# Antibody mutations at a SAF domain surface

A methionine at the very start of the target chain marked this site, offering both a greasy side chain and backbone groups for hydrogen bonding. The target was a SAF domain-containing protein from Actinoplanes lutulentus, possibly just one domain of it, and the binder was an antibody Fv. All structures and outcomes here came from a structural model and remain unverified predictions.

Target sequence: MVGVPVRLADPTALTLVRAGQRVDLLHPGDPGTAVASNALVLEVSGKGDPTTGGLLLALRPDEAERAVAAADQGFAILIRPG

Starting antibody: VH: EVQLVESGGGLIQPGGSLRLSCAASGLTLSSYDMSWVRQAPGKGLEWVSVIMGPRFTNYADSVKGRFTISRDNSKNTLYLQMNSLRAEDTAVYYCARQYGGFDSWGQGTLVTVSS VL: DIQMTQSPSSLSASVGDRVTITCQASQDIDDYLNWYQQKPGKAPKLLIYDADNLETGVPSRFSGSGSGTDFTFTISSLQPEDIATYYCQQDYDVTYTFGQGTRLEIK

In silico complex, binder last:
Amino acid sequence: MVGVPVRLADPTALTLVRAGQRVDLLHPGDPGTAVASNALVLEVSGKGDPTTGGLLLALRPDEAERAVAAADQGFAILIRPG
Amino acid sequence: EVQLVESGGGLIQPGGSLRLSCAASGLTLSSYDMSWVRQAPGKGLEWVSVIMGPRFTNYADSVKGRFTISRDNSKNTLYLQMNSLRAEDTAVYYCARQYGGFDSWGQGTLVTVSS
Amino acid sequence: DIQMTQSPSSLSASVGDRVTITCQASQDIDDYLNWYQQKPGKAPKLLIYDADNLETGVPSRFSGSGSGTDFTFTISSLQPEDIATYYCQQDYDVTYTFGQGTRLEIK
């Protein structure tokens, strides 16, 4: 596992996710292609300013490499049921 | 070549404190998640603590409140501060890099907690 | 915490044998399971990550399979240098629980 900070394309989604939940990390322009699947949310940040907020995710190494290499448009997430 | 070298182990009385160090070369510690893993003599492996990203930490229940993981990026060194030591903390302590699994390990340092 | 139970606790086999070790998680951990080899007096060595991916430099006689709660580690043809204790370990959550280990000996 690798801890990776990610920024969301829509920061209002940060109000819907909590530490301990699982998410898929998706490209905003290609929702059928996951950058990461079933990733553990370690932290949610962005209190008081949704434009600077983000997630700390636990990713597999290959997922982390894809997330770091991804376009600078921010990511979408799909919150997995508990 | 990645190398992790633990130090600071030794003999200590119950209730005492000890700080372990893990000096890294061939990698930048701040770029990786790092853990401490211990092994009591003749026993299995037990995960102790992790540091992930700039400030996320977690601990095994058996050490929570007594142990603190930290790193000093300027020295490329990981630490484990161990307080209120108990006999059951006697173990070889390894530092390990997380990249997938624990893919790089130090040689370990022995901590013995005994009267 | 997620508990990991290995079976058997110890095993004796001959050179050339197929060896199988199992690991059971107390809950569904998807494929977040790693396997390690530890030789006496040495640090553990990662062999397999994410249930079935061989770490770089690890001989192809080692393999893993499974998902969910039941996982299998296999040595297809046991070699003398494979004498070690083997551990499974989950990294599904940030508690990283190890199995109790399986000690492998040569007959």

Heavy- and light-chain residues carry the prefixes H: and L:, and target residues carry none. Numbering runs sequentially along each chain, without an antibody numbering scheme.

At the start, CDR-H3 and the light chain met around Met1. CDR-H2 covered the strand bearing Leu42 and Glu43, while light-chain loops faced Arg22, Asn38 and Arg60.

## Round 1: L:Asp50→Asn

With L:Asp50→Asn, the complex was predicted to form less readily than with the starting design. This CDR-L2 aspartate had rested against Arg60, and the model could not place the variant reliably. Asparagine keeps the shape but drops the charge, suggesting that negative charge near Arg60 mattered.

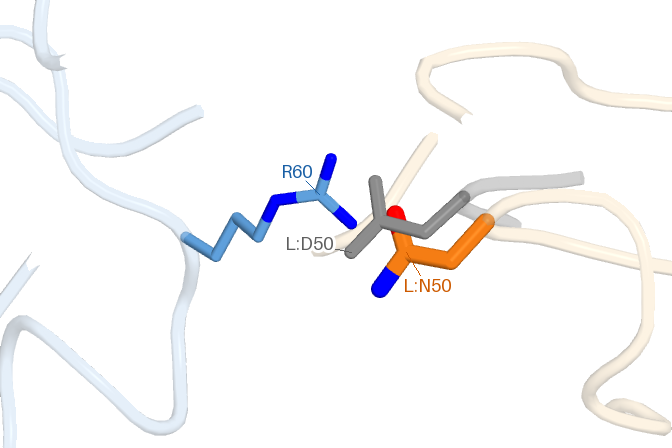
L:Asp50→Asn beside Arg60, with the old side chain in gray, the new one in orange and target residues in blue. Each close-up shows one of several predicted models, with close polar atoms joined by dashes; a bond that most other predictions lack is treated as absent in the text.

## Round 2: L:Asp50→Ser and L:Tyr92→Trp

The computed outcome of L:Asp50→Ser with L:Tyr92→Trp was a loss in target engagement. L:Tyr92, in CDR-L3, had lain against Arg22 and hydrogen-bonded to it through its own backbone. The variant's position was uncertain. Serine again removed a charge near Arg60 while tryptophan added bulk, and either could have been responsible.

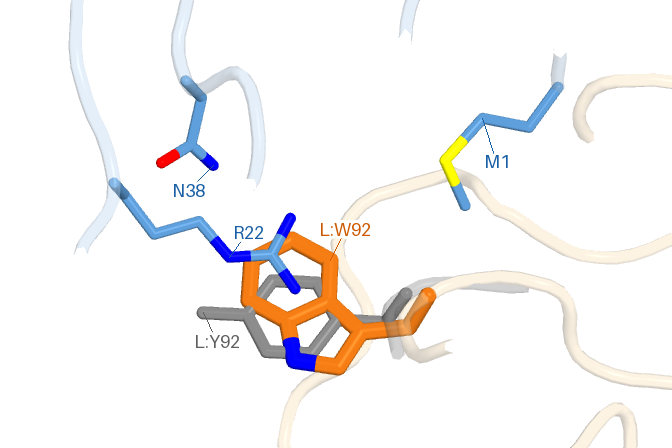
L:Tyr92→Trp with Met1, Arg22 and Asn38.

## Round 3: L:Asp93→Pro

The L:Asp93→Pro variant underperformed the best design so far in predicted binding. The CDR-L3 aspartate had only grazed Arg22 and Leu40, and no dependable arrangement emerged with proline. Such faint contacts explained little, though proline may have constrained the loop unfavorably.

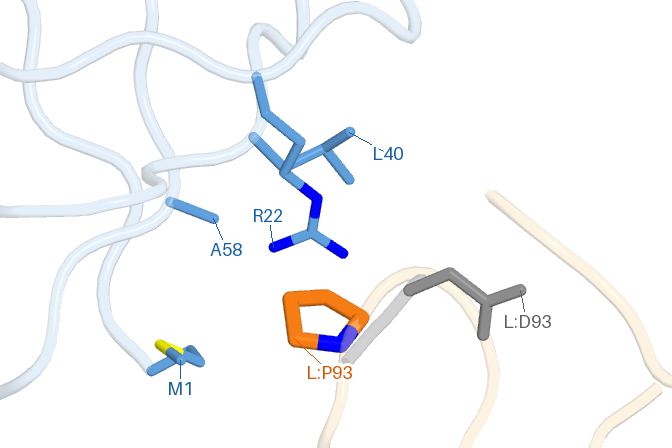
L:Asp93→Pro with Met1, Arg22, Leu40 and Ala58.

## Round 4: L:Asp31→Tyr

L:Asp31→Tyr ranked below the best design so far in modeled binding. The CDR-L1 aspartate had formed a salt bridge with Arg60, which a neutral ring cannot do. That loss was a plausible cause, although the variant's placement was too uncertain to confirm it.

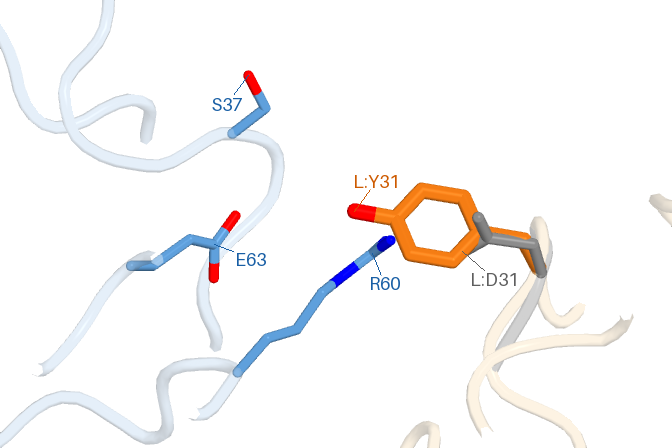
L:Asp31→Tyr, overlaid on the earlier design's pose, with Ser37, Arg60 and Glu63.

## Round 5: L:Tyr32→Asn

L:Tyr32→Asn appeared in the model to impair binding. This CDR-L1 tyrosine had touched Met1 and Arg60 and hydrogen-bonded to the Asn38 backbone. The variant found no convincing fit, perhaps because asparagine was too short to span those partners.

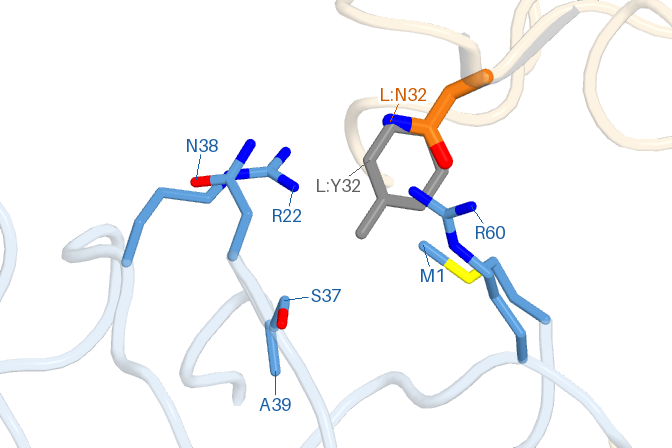
L:Tyr32→Asn, overlaid on the earlier design's pose, with Met1, Asn38 and Arg60.

## Round 6: H:Gly100→Leu and L:Tyr92→Leu

With H:Gly100→Leu and L:Tyr92→Leu, the complex was expected to form less readily. The CDR-H3 glycine had made a backbone-to-backbone hydrogen bond with Met1, a close approach that a side chain might obstruct. The other leucine removed the ring beside Arg22. The resulting geometry was unreliable, and the two effects could not be separated.

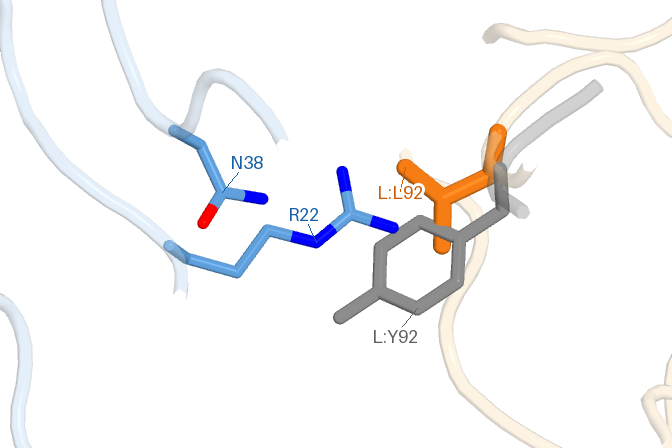
L:Tyr92→Leu with Arg22 and Asn38.

## Round 7: H:Gln98→Tyr

The predicted result of H:Gln98→Tyr was poorer engagement. The glutamine, in CDR-H3, had just brushed Met1. The model could not settle the variant on the target, and the large ring may have crowded this part of the loop.

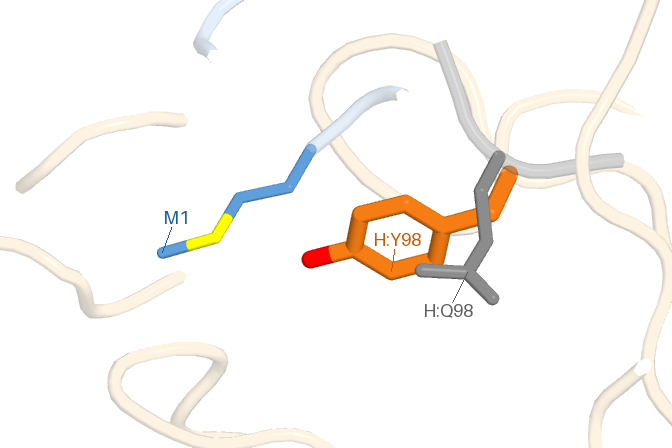
H:Gln98→Tyr near Met1.

## Round 8: H:Arg55→Leu

Computed binding of the H:Arg55→Leu variant fell short of the best design so far. The CDR-H2 arginine had formed a salt bridge with Glu43. No trustworthy placement emerged with leucine, which probably left that acid without a complementary charge.

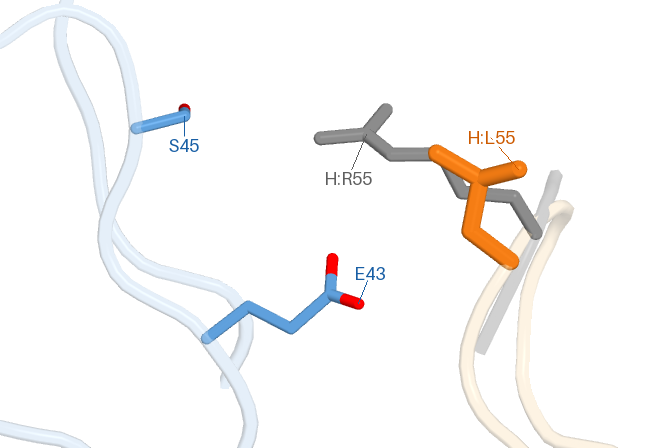
H:Arg55→Leu with Glu43 and Ser45.

## Round 9: L:Asp93→Tyr

L:Asp93→Tyr stood below the best design so far in predicted binding. How the variant sat was unclear, and the aspartate's marginal contacts with Arg22 and Leu40 did not account for the result. Both tyrosine and proline removed a negative charge near Arg22, a possible common cause.

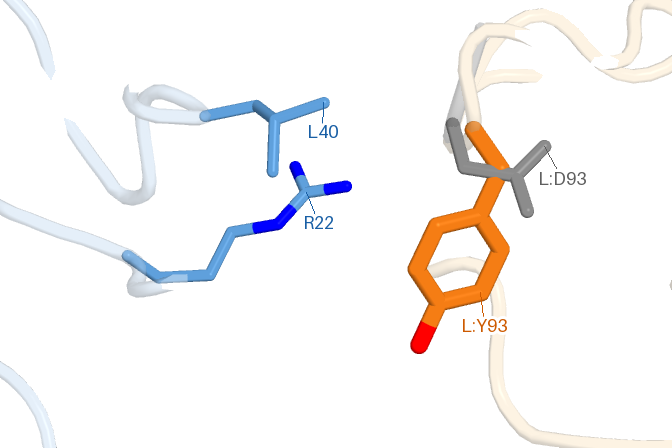
L:Asp93→Tyr, overlaid on the earlier design's pose, with Arg22 and Leu40.

## Round 10: L:Tyr32→Asp

Modeling L:Tyr32→Asp indicated weaker binding. Aspartate offered Arg60 an opposite charge but gave up the ring that had reached Met1, Arg60 and the Asn38 backbone, and its placement was doubtful. Together with the asparagine result, this suggested that the position needed tyrosine's reach and surface more than another acid.

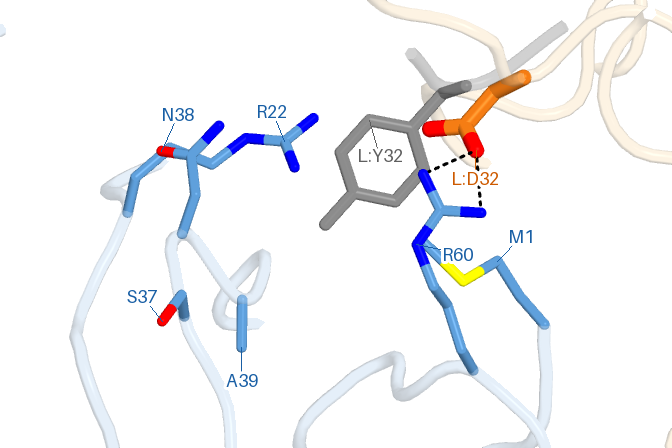
L:Tyr32→Asp with Met1, Asn38 and Arg60.

## Round 11: H:Gln98→Val

With H:Gln98→Val, the complex was predicted to form far more readily. Valine skimmed Met1 just as glutamine had, and the contact changes lay elsewhere. Framework residue L:Tyr49 met Pro61, and L:Asp91 gained a hydrogen bond to the Met1 backbone. H:Asp33 lost its contact with Val2, as did L:Tyr32 with Met1.

Given the tyrosine result at this position, a compact side chain may have let the surrounding loops seat better. The mutation was carried forward.

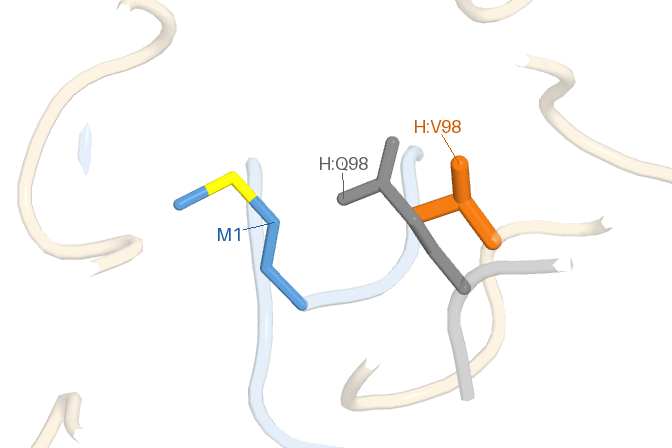
H:Gln98→Val near Met1.

## Round 12: L:Tyr49→Arg and L:Tyr92→Arg

The computed outcome of L:Tyr49→Arg with L:Tyr92→Arg was a large loss against the new best design. L:Arg49 still touched Pro61. L:Arg92 kept the backbone hydrogen bond to Arg22 but replaced the ring contact with a nearby positive charge.

Gains elsewhere, including a salt bridge from L:Asp93 to Arg22, came with lost contacts from L:Asp30 to Asn38, L:Asp50 to Arg60 and L:Asp91 to Met1. Repulsion was a plausible contributor, but neither mutation was tested alone.

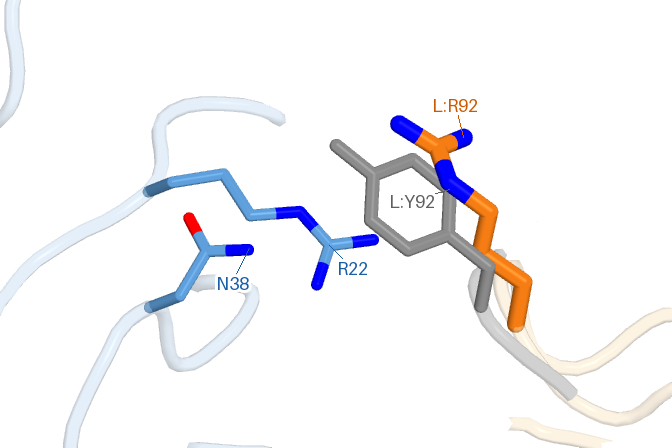
L:Tyr92→Arg with Arg22 and Asn38.

## Round 13: H:Asn58→Ser

The H:Asn58→Ser variant outperformed the best design so far in predicted binding. Neither residue at this CDR-H2 position made steady contact with the target, so the contacts did not explain the gain. Serine was retained alongside H:Val98.

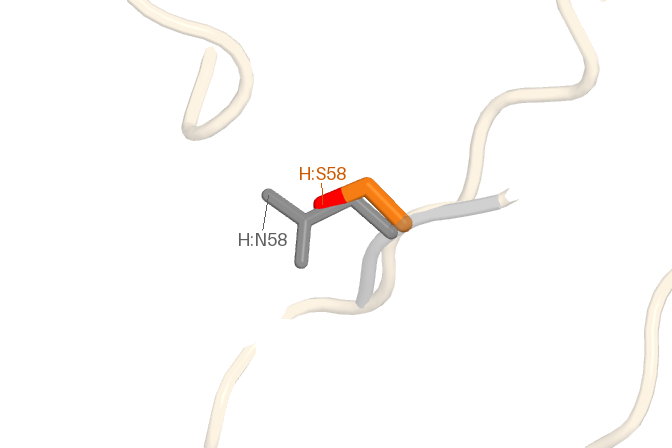
H:Asn58→Ser, with no target residue close enough to draw.

## Round 14: H:Tyr99→Ile and L:Asp93→Leu

H:Tyr99→Ile with L:Asp93→Leu ranked far below the best design so far in modeled binding. The CDR-H3 tyrosine had lain against Val2 and Pro61 and hydrogen-bonded to Glu65, while L:Asp93 had lightly touched Met1, Arg22 and Leu40. The variant could not be positioned with confidence. Losing the tyrosine put more contacts at risk, but this round could not apportion the effect.

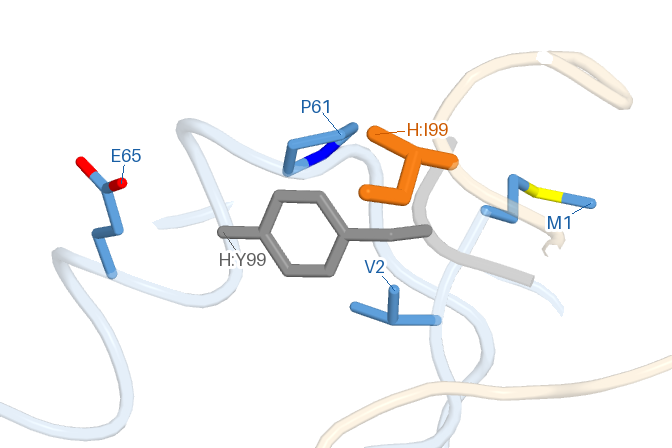
H:Tyr99→Ile with Met1, Val2, Pro61 and Glu65.

## Round 15: L:Asp31→Arg

L:Asp31→Arg appeared in the model to weaken binding. The salt bridge with Arg60 gave way to a glancing contact between arginines. Like the earlier tyrosine, this replacement pointed to a preference for an acid here.

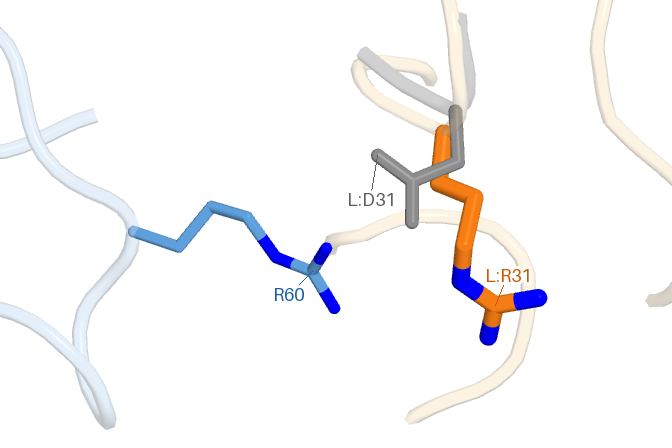
L:Asp31→Arg beside Arg60.

## Round 16: H:Tyr99→Ile

With H:Tyr99→Ile alone, the complex was expected to form far less readily. Isoleucine hardly reached Val2 and Pro61, and the hydrogen bond to Glu65 disappeared. This mutation was thus enough for a large loss without L:Asp93→Leu, and hydrophobicity alone seemed insufficient at this position.

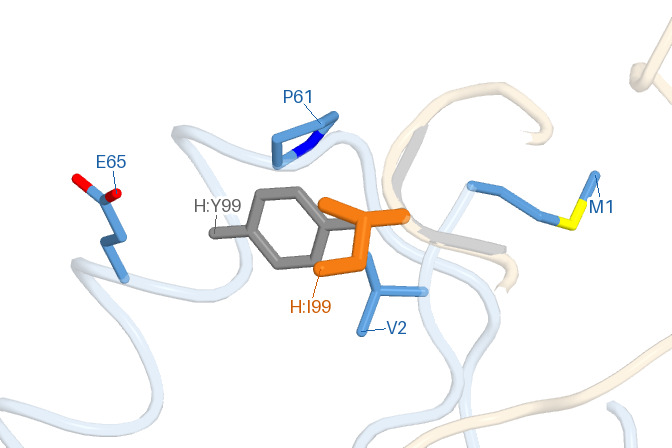
H:Tyr99→Ile with Met1, Val2, Pro61 and Glu65.

## Round 17: H:Tyr32→Ser and L:Tyr96→Phe

The predicted outcome of H:Tyr32→Ser with L:Tyr96→Phe was improved engagement. The CDR-H1 position had no steady target contact before or after. In CDR-L3, phenylalanine sat against Met1 as tyrosine had. H:Met52 gained contact with Val2, while H:Phe56 lost contact with Leu56.

A less polar ring might suit the methionine, but neither mutation could be credited separately. Both were carried forward.

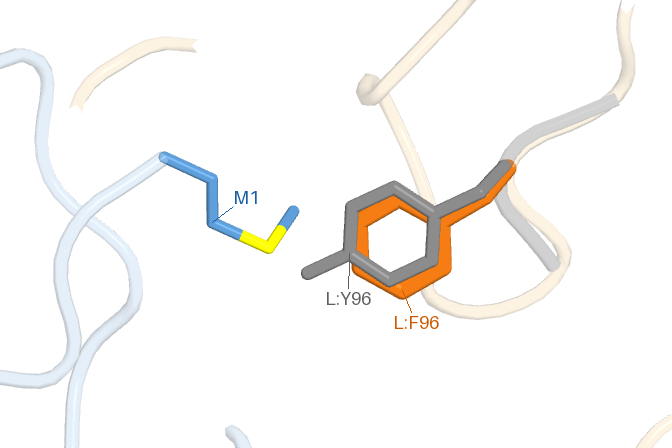
L:Tyr96→Phe beside Met1.

## Round 18: H:Tyr99→Phe

Computed binding of the H:Tyr99→Phe variant roughly matched the best design so far. Phenylalanine lost the hydrogen bond to Glu65 but kept the contacts with Val2 and Pro61. Set beside isoleucine, this suggested that the ring mattered much more than the hydroxyl. Tyrosine stayed in place.

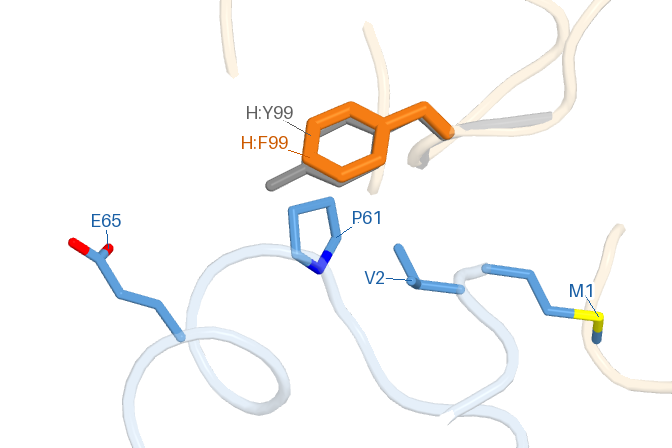
H:Tyr99→Phe with Met1, Val2, Pro61 and Glu65.

## The resulting design

The best design overall came from round 17 and carried H:Tyr32→Ser, H:Asn58→Ser, H:Gln98→Val and L:Tyr96→Phe. Its predicted binding was far better than that of the starting design, and its interface was modeled with confidence.

Final antibody: VH: EVQLVESGGGLIQPGGSLRLSCAASGLTLSSSDMSWVRQAPGKGLEWVSVIMGPRFTSYADSVKGRFTISRDNSKNTLYLQMNSLRAEDTAVYYCARVYGGFDSWGQGTLVTVSS VL: DIQMTQSPSSLSASVGDRVTITCQASQDIDDYLNWYQQKPGKAPKLLIYDADNLETGVPSRFSGSGSGTDFTFTISSLQPEDIATYYCQQDYDVTFTFGQGTRLEIK

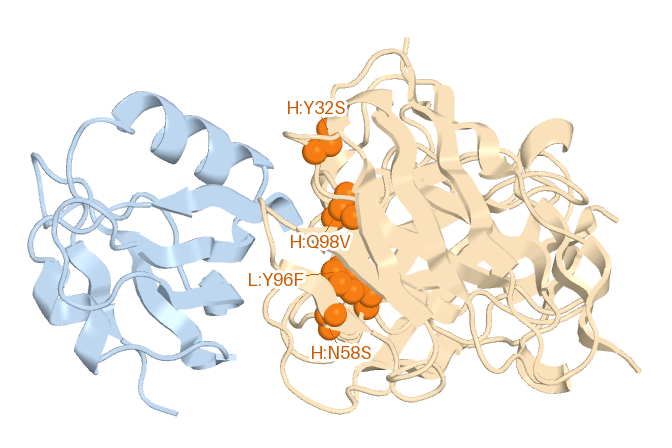
The final complex, with the target in pale blue, the antibody in pale orange and the mutated side chains as orange spheres.

## What this target wants from a binder

The predictions favored an enclosed Met1, with H:Met52, L:Asp91, L:Val94 and L:Phe96 around it and its backbone hydrogen-bonded to H:Gly100 and L:Asp91. Nearby, they favored compact valine at H:98 and an aromatic ring at H:99 against Val2 and Pro61. Serine at H:58 was also favored, for reasons the contacts did not reveal.

Around Arg60, the preferred arrangement combined acids at L:30, L:31 and L:50 with tyrosine at L:32, although L:Asp50 also lay near the like-charged Asp62 and L:Asp30 was never varied. Glu43 appeared to want a positive partner at H:55, while H:Met52 and H:Phe56 covered Leu42. Tyrosine at L:92 and aspartate at L:93 remained the choices beside Arg22, though L:92 was only changed in combination with other positions.

The predictions argued against removing the charges facing Arg60 or Glu43, trading the rings at L:32 or H:99 for short side chains, and putting a bulky ring at H:98. Adding positive charge beside the target's arginines also looked unfavorable.